# Reshaping a nanobody against a GNAT family acetyltransferase

The target was a GNAT family acetyltransferase.

Target sequence: MDISIFDIRDQDDVIALWRDCGLLTDKNDPYDDIRRKINHSPDLFFIGRRNGKIIATLMAGYEGRRGWINLLGVAPSAQKSGYGREIMHYAEKELAERGCIKINLQIRHTNKQAINFYQSLGYEEDLVLSMGKRL

Starting nanobody, numbered sequentially like the target: EVQLLESGGGLVQPGGSLRLSCAASGRTFSSYYMAWFRQAPGKERELVSEIKPNGNANYADSVKGRFTISRDNSKNTLYLQMNSLKPEDTAVYYCNALKLSKRTVSEYWGQGTLVTVSS

Computed backbone of the complex, before any changes:
Amino acid sequence: MDISIFDIRDQDDVIALWRDCGLLTDKNDPYDDIRRKINHSPDLFFIGRRNGKIIATLMAGYEGRRGWINLLGVAPSAQKSGYGREIMHYAEKELAERGCIKINLQIRHTNKQAINFYQSLGYEEDLVLSMGKRL
Amino acid sequence: EVQLLESGGGLVQPGGSLRLSCAASGRTFSSYYMAWFRQAPGKERELVSEIKPNGNANYADSVKGRFTISRDNSKNTLYLQMNSLKPEDTAVYYCNALKLSKRTVSEYWGQGTLVTVSS
């Protein structure tokens, strides 16, 4: 799998992949999500390709204390081929090289498949409440 | 290029043990992310266990506490010790290697070794 940083020419294909993965919601505009990421640590927005086709995305973040994984998507036609594991290991290595020592992520409590996937990579539940507020 | 060859599969009774081996070609084995996958008949291939270059290991919940992954970098060999085997562990087991470069993740697969757990 070939890894590159997101380029604006990828936008429509990335949003299509997110839609196919069920990652889009009515609460978030994917075009605004991309604009905000381009303006903040764009070098942590990873695109995975096979044979020139976009098959995976991962939006990573590092706020100086914790790494974050957002919008991990693998094309449905390419799922069960280990590409999620591949791009996760790539992102973890990139975050570690920046001095990150712990990575956080959020999983919907109903998404047992995602929970099992991350646990197989050594992720564990933090025994904390996660709270959010829209600004 | 990496070549991977599994061995150690076979027929074993429930509660029994097997040790799988995977011989890797080349001298850079120590830098690879190594893993065991398995595929049962009619099911999709699944990650069983992985071991990072730094020696940290992770396990699927279904095998945690029963299976142990290890590596011997001096012999370019990956191992899977499988204890307390169950019929649901019956599958073809595949050795897997990831090589991470600056802009590429290269993946390599073995041909697989069959493990059958049956009385």
């Amino acid at each position: 799998m070939d890894i590159s940083i997101f380029d604006i020419r990828d936008q429509d294909d990335v949003i299509a992949l997110w839609r196919d993965c069920g990652l889009l919601t009515d609460k978030n505009d994917p075009y605004d999500d991309i604009r905000r990421k381009i303006n903040h640590s764009p070098d942590l927005f990873f695109i995975g390709r096979r044979n020139g086709k976009i098959i995976a995305t991962l939006m990573a973040g590092y706020e100086g204390r914790r790494g974050w994984i957002n919008l991990l998507g693998v094309a449905p036609s390419a799922q069960k081929s280990g590409y999620g594991r591949e791009i996760m290991h790539y992102a973890e290595k990139e975050l570690a090289e920046r001095g990150c020592i712990k990575i956080n992520l959020q999983i919907r409590h109903t998404n047992k498949q995602a929970i099992n996937f991350y646990q197989s990579l050594g992720y564990e539940e933090d025994l904390v409440l996660s709270m959010g507020k829209r600004l | 290029e990496v070549q991977l060859l599994e061995s150690g599969g076979g027929l074993v009774q429930p509660g029994g043990s097997l040790r799988l081996s995977c011989a890797a070609s080349g001298r850079t084995f120590s830098s690879y992310y190594m893993a065991w996958f398995r595929q049962a008949p009619g099911k999709e291939r699944e990650l069983v266990s992985e071991i990072k270059p730094n020696g940290n290991a992770n396990y699927a919940d279904s095998v945690k506490g029963r299976f142990t992954i290890s590596r011997d970098n001096s012999k370019n060999t990956l191992y899977l010790q499988m204890n307390s085997l169950k019929p649901e562990d019956t599958a073809v087991y595949y050795c897997n290697a990831l090589k991470l470069s600056k802009r590429t993740v290269s993946e390599y697969w073995g041909q697989g070794t069959l493990v059958t757990v049956s009385s």

Every structure and outcome described here was predicted by computation from the binding interface, and none was measured.

## CDR3 and CDR1 along the target's helix

The first trial made the change Leu100→Pro in the binder's CDR3 loop, where the leucine rested against His89 and Lys93 on a target helix. After this change, the predicted affinity was far lower than that of the parent, meaning the best design so far, here the starting nanobody. The variant could not be placed reliably on the target. Proline offers less hydrophobic reach than leucine and restricts the backbone, and either effect could have unsettled the loop.

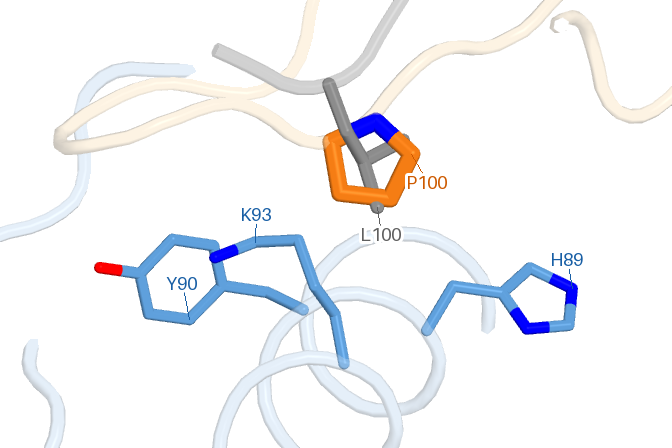
Leu100→Pro beside the target's His89, Tyr90 and Lys93, with the old side chain in gray, the new one in orange and target residues in blue. These views use one predicted model apiece and draw its polar contacts as dashes; the discussion ignores those that don't recur across predictions.

Next door, Ser101→Ala replaced a serine that only grazed the target's Tyr90. It made essentially no difference to predicted complex formation, and the parent stayed. Alanine grazed Tyr90 too, while a hydrogen bond from the backbone of the binder's Lys102 to that tyrosine disappeared. Apparently neither this bond nor the serine hydroxyl was essential.

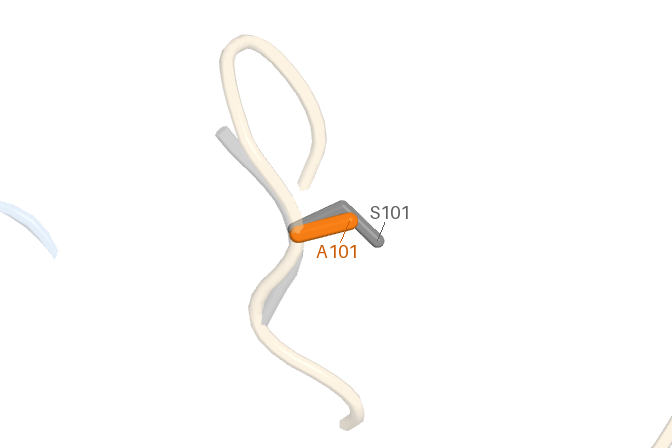
Ser101→Ala, with no target residue near enough to be drawn.

In CDR1, Ala35→Asn enlarged a residue that lay just within reach of the target's Arg85. The binder with this change was a much weaker predicted hit than the parent. No dependable model of the complex emerged, but a plausible reading is that the site had little room for more than a methyl group.

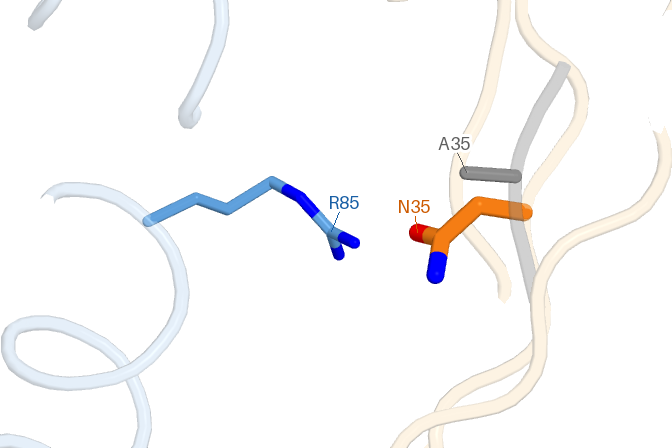
Ala35→Asn next to the target's Arg85.

Tyr33→Arg/Asn96→Leu altered both a CDR1 tyrosine lying against the target's His89 and a CDR3 asparagine hydrogen-bonded to the target's Arg85. This variant was predicted to be a far worse binder than the parent, and its position on the target was uncertain. Arginine would bring positive charge toward the target's Arg85 and Lys93, and leucine's side chain cannot form hydrogen bonds. The trial could not separate these possible costs.

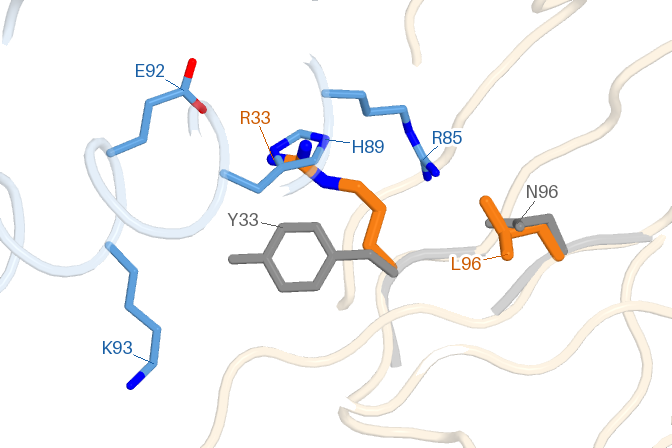
Tyr33→Arg/Asn96→Leu laid onto the parent's pose, with the target's Arg85, His89, Glu92 and Lys93.

## CDR3, from the target's strand to the base of the loop

The next trial combined Lys99→Leu/Arg103→His. The lysine had no lasting contact with the target, while the arginine's backbone hydrogen-bonded to the backbone of Ile3, in a target strand. With both changes, the predicted affinity was higher, and this variant became the parent. His103 kept the backbone bond, and Leu99 made no steady contact either, so the contacts did not explain the gain or show which change produced it.

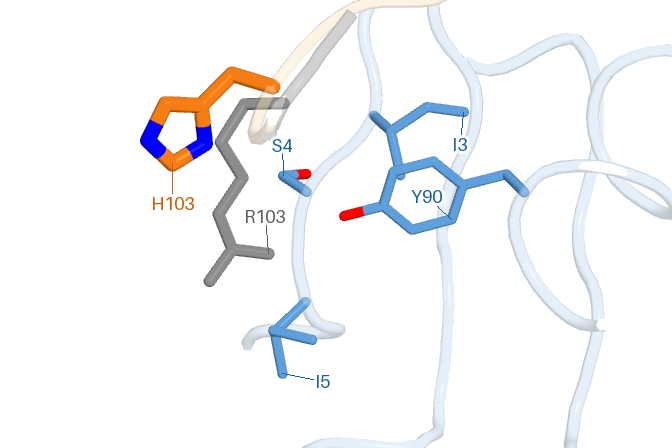
Arg103→His with the target's Ile3, Ser4, Ile5 and Tyr90.

Leu98→Glu put an acid in place of a leucine nestled against the target's Arg85 and Glu86. The computed consequence for complex formation was a large loss, with no trustworthy bound arrangement. Glutamate might seem a natural partner for Arg85, but it would also sit near the negative Glu86. The leucine probably suited the hydrocarbon stems of both residues, since even charged side chains offer nonpolar surface.

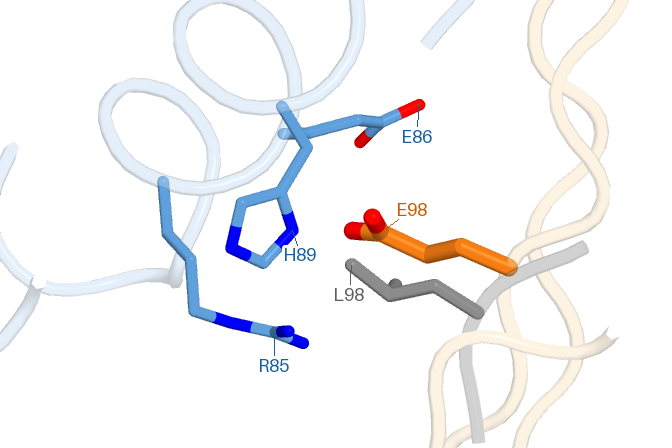
Leu98→Glu among the target's Arg85, Glu86 and His89.

His103→Lys exchanged the newly acquired histidine, whose backbone was bonded to the target's Ile3. The resulting binder was a comparable hit to the parent in the predictions, so histidine stayed. Lysine made the same bond, as one might expect of a contact that uses only main-chain atoms.

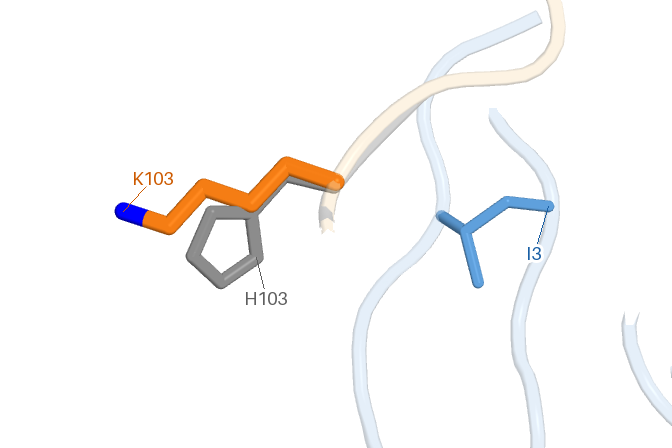
His103→Lys beside the target's Ile3.

Leu98→Tyr placed an aromatic ring where leucine met the target's Arg85 and Glu86. The variant was modelled as a far worse binder than the parent and could not be positioned with confidence. Tyrosine was probably too bulky or too flat. Taken with the glutamate result, this suggested a site that needed both leucine's shape and its nonpolar character.

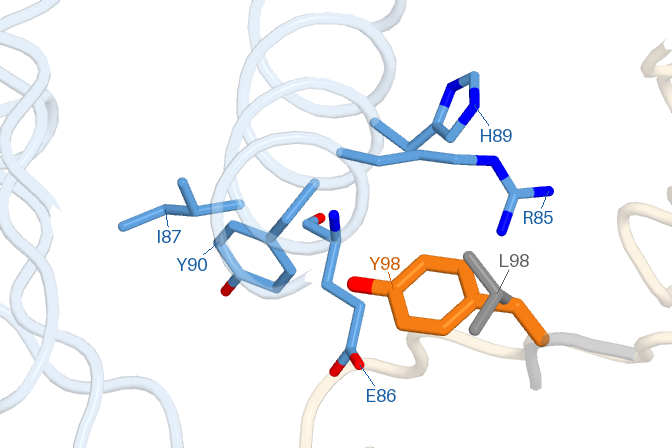
Leu98→Tyr laid onto the parent's pose, with the target's Arg85, Glu86, Ile87, His89 and Tyr90.

Asn96→Gly removed the side chain that hydrogen-bonded to the target's Arg85. Afterward, the expected affinity was far lower, and the geometry of the complex was unresolved. Glycine may have loosened the base of CDR3, but it also shared something with the leucine tried here earlier: neither has an amide side chain to accept a hydrogen bond from arginine.

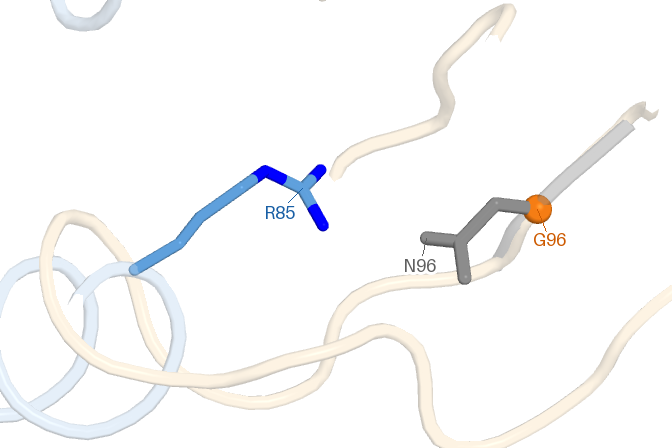
Asn96→Gly laid onto the parent's pose, near the target's Arg85.

## Around the target's His89 and Tyr90

In CDR2, Lys52→Leu replaced a lysine that formed a salt bridge with the target's Glu92. The predicted effect on complex formation was a large gain, and the variant became the parent. The salt bridge was gone, and Leu52 only brushed the target's His89, so the contacts alone did not account for the result. Perhaps the lysine paid more for shedding water at the interface than the salt bridge returned.

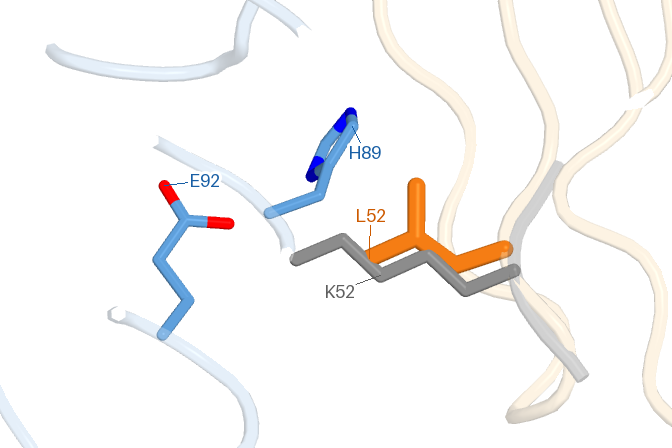
Lys52→Leu with the target's His89 and Glu92.

Ser101→Arg introduced a long, charged side chain where serine skimmed the target's Tyr90. This binder came out as a predicted hit on a par with the parent, which was retained. Arginine made the same marginal contact. With both alanine and arginine tolerated, the side chain here probably faced mostly into solvent.

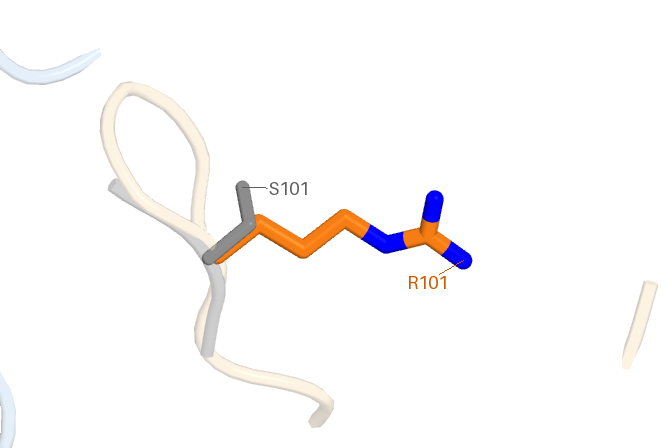
Ser101→Arg, with no target residue close enough to appear.

Tyr33→Phe took the hydroxyl off the ring that leaned on the target's His89. The variant was a worse predicted binder than the parent and was set aside. Phenylalanine still leaned on His89, leaving no lost contact to explain the decline. The hydroxyl may have suited the polar surroundings or helped hold nearby binder residues in place.

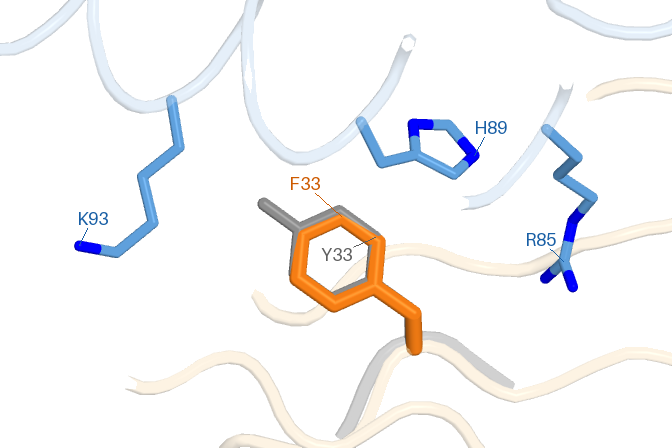
Tyr33→Phe with the target's Arg85, His89 and Lys93.

## Near the target's Glu86, Arg85 and Ile3

Glu107→Ser changed a CDR3 glutamate that pressed against the target's Glu86, bringing like charges together. After the change, the computed affinity was higher, and this variant became the parent. Ser107 made only glancing contact with Glu86. Elsewhere, the binder's Glu44 lost its salt bridge to the target's Lys80, and the binder's Val105 no longer rested on the target's Ile3. Relief of the charge repulsion likely outweighed those losses.

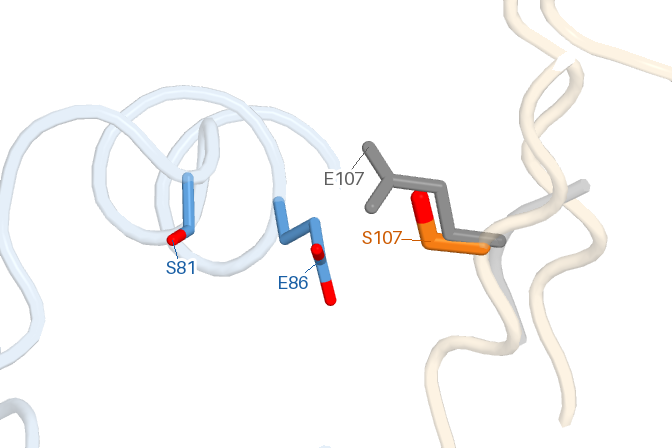
Glu107→Ser beside the target's Ser81 and Glu86.

Ala35→Ile put a branched hydrophobic residue where alanine lightly touched the target's Arg85. The result for predicted complex formation was a large loss. Ile35 made no consistent target contact, and the binder's Leu47 came away from the target's Ser120, although the Glu44 and Val105 contacts lost in the previous trial returned. Since polar asparagine and nonpolar isoleucine both fared badly here, size was the likelier problem.

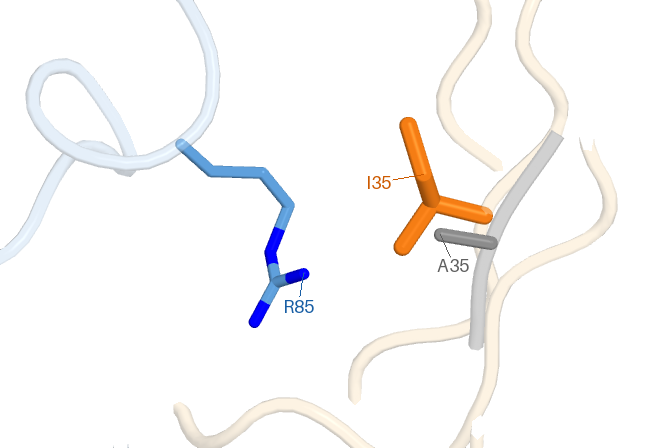
Ala35→Ile next to the target's Arg85.

His103→Arg restored the starting residue at the position whose backbone paired with the target's Ile3. The binder carrying it was predicted to be about as strong a hit as the parent, so histidine remained. The backbone bond persisted, as it had with lysine. This pointed to Lys99→Leu as the likely source of the earlier joint gain, although the parent had acquired other changes since then.

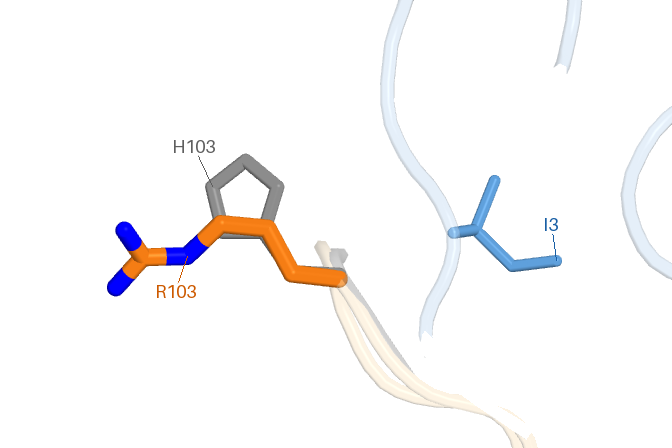
His103→Arg beside the target's Ile3.

Tyr33→Met/Leu98→Gln replaced the ring against the target's His89 along with the leucine against the target's Arg85 and Glu86. In the predictions, this variant was a far worse binder than the parent, with no convincing placement on the target. Methionine gave up the aromatic ring, and glutamine brought polarity to a site that seemed to prefer leucine. Both positions had been sensitive on their own, so neither change could take sole blame.

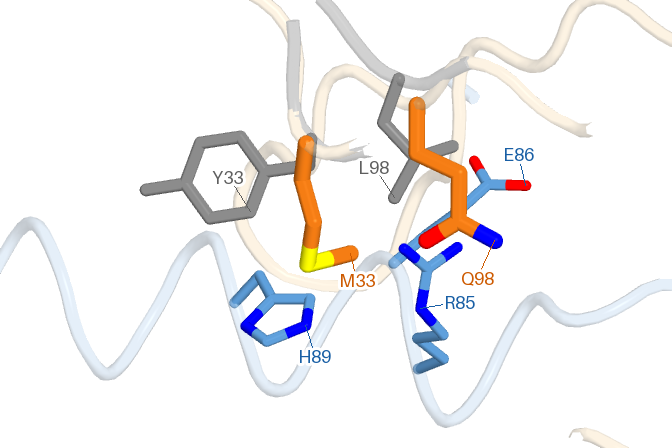
Tyr33→Met/Leu98→Gln laid onto the parent's pose, with the target's Arg85, Glu86 and His89.

## The whole interface

The best design overall carried Lys52→Leu/Lys99→Leu/Arg103→His/Glu107→Ser. It was predicted to bind far better than the starting nanobody, and its interface was modelled with confidence.

Final sequence: EVQLLESGGGLVQPGGSLRLSCAASGRTFSSYYMAWFRQAPGKERELVSEILPNGNANYADSVKGRFTISRDNSKNTLYLQMNSLKPEDTAVYYCNALLLSKHTVSSYWGQGTLVTVSS

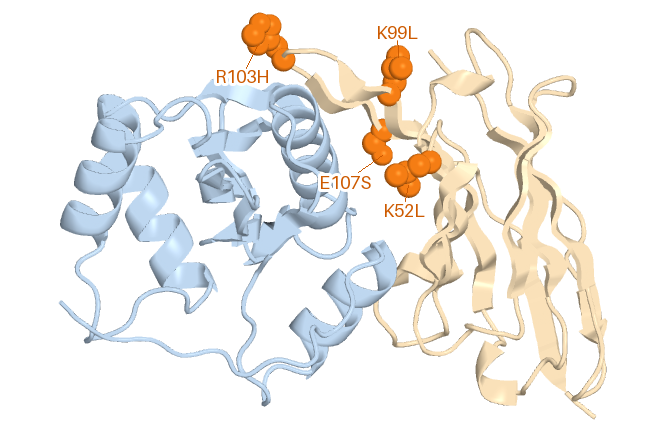
The whole final complex, with the target in pale blue, the binder in pale orange and the side chains that differ from the start as orange spheres.

Against this target, the predictions favored a close fit to the helix bearing Arg85, Glu86 and His89. On the binder, that meant leucines at 98 and 100 for nonpolar packing, asparagine at 96 to hydrogen-bond with the target's Arg85, tyrosine at 33 against the target's His89, and a small alanine at 35.

Other modelled contacts came from binder residues that were never varied, so their preferences remained unknown. Glu50 formed a salt bridge with the target's Arg85 and a hydrogen bond with its His89, while Phe37 and Leu47 lay against the same arginine. The binder's Asn58 met the target's Leu121 and Gly122, and its Glu44 touched the target's Lys80.

Along the target's Met1 and Ile3, binder positions 105 and 103 bonded through their backbones, and 103 accepted histidine, lysine or arginine. Position 101 was similarly permissive. The predicted gains came with uncharged residues in place of charged ones: leucine at 52, serine at 107 and probably leucine at 99. The predictions favored avoiding acids beside the target's Glu86, proline at binder position 100 and extra bulk at 35 or 98, and they gave no reason to keep a salt bridge for its own sake.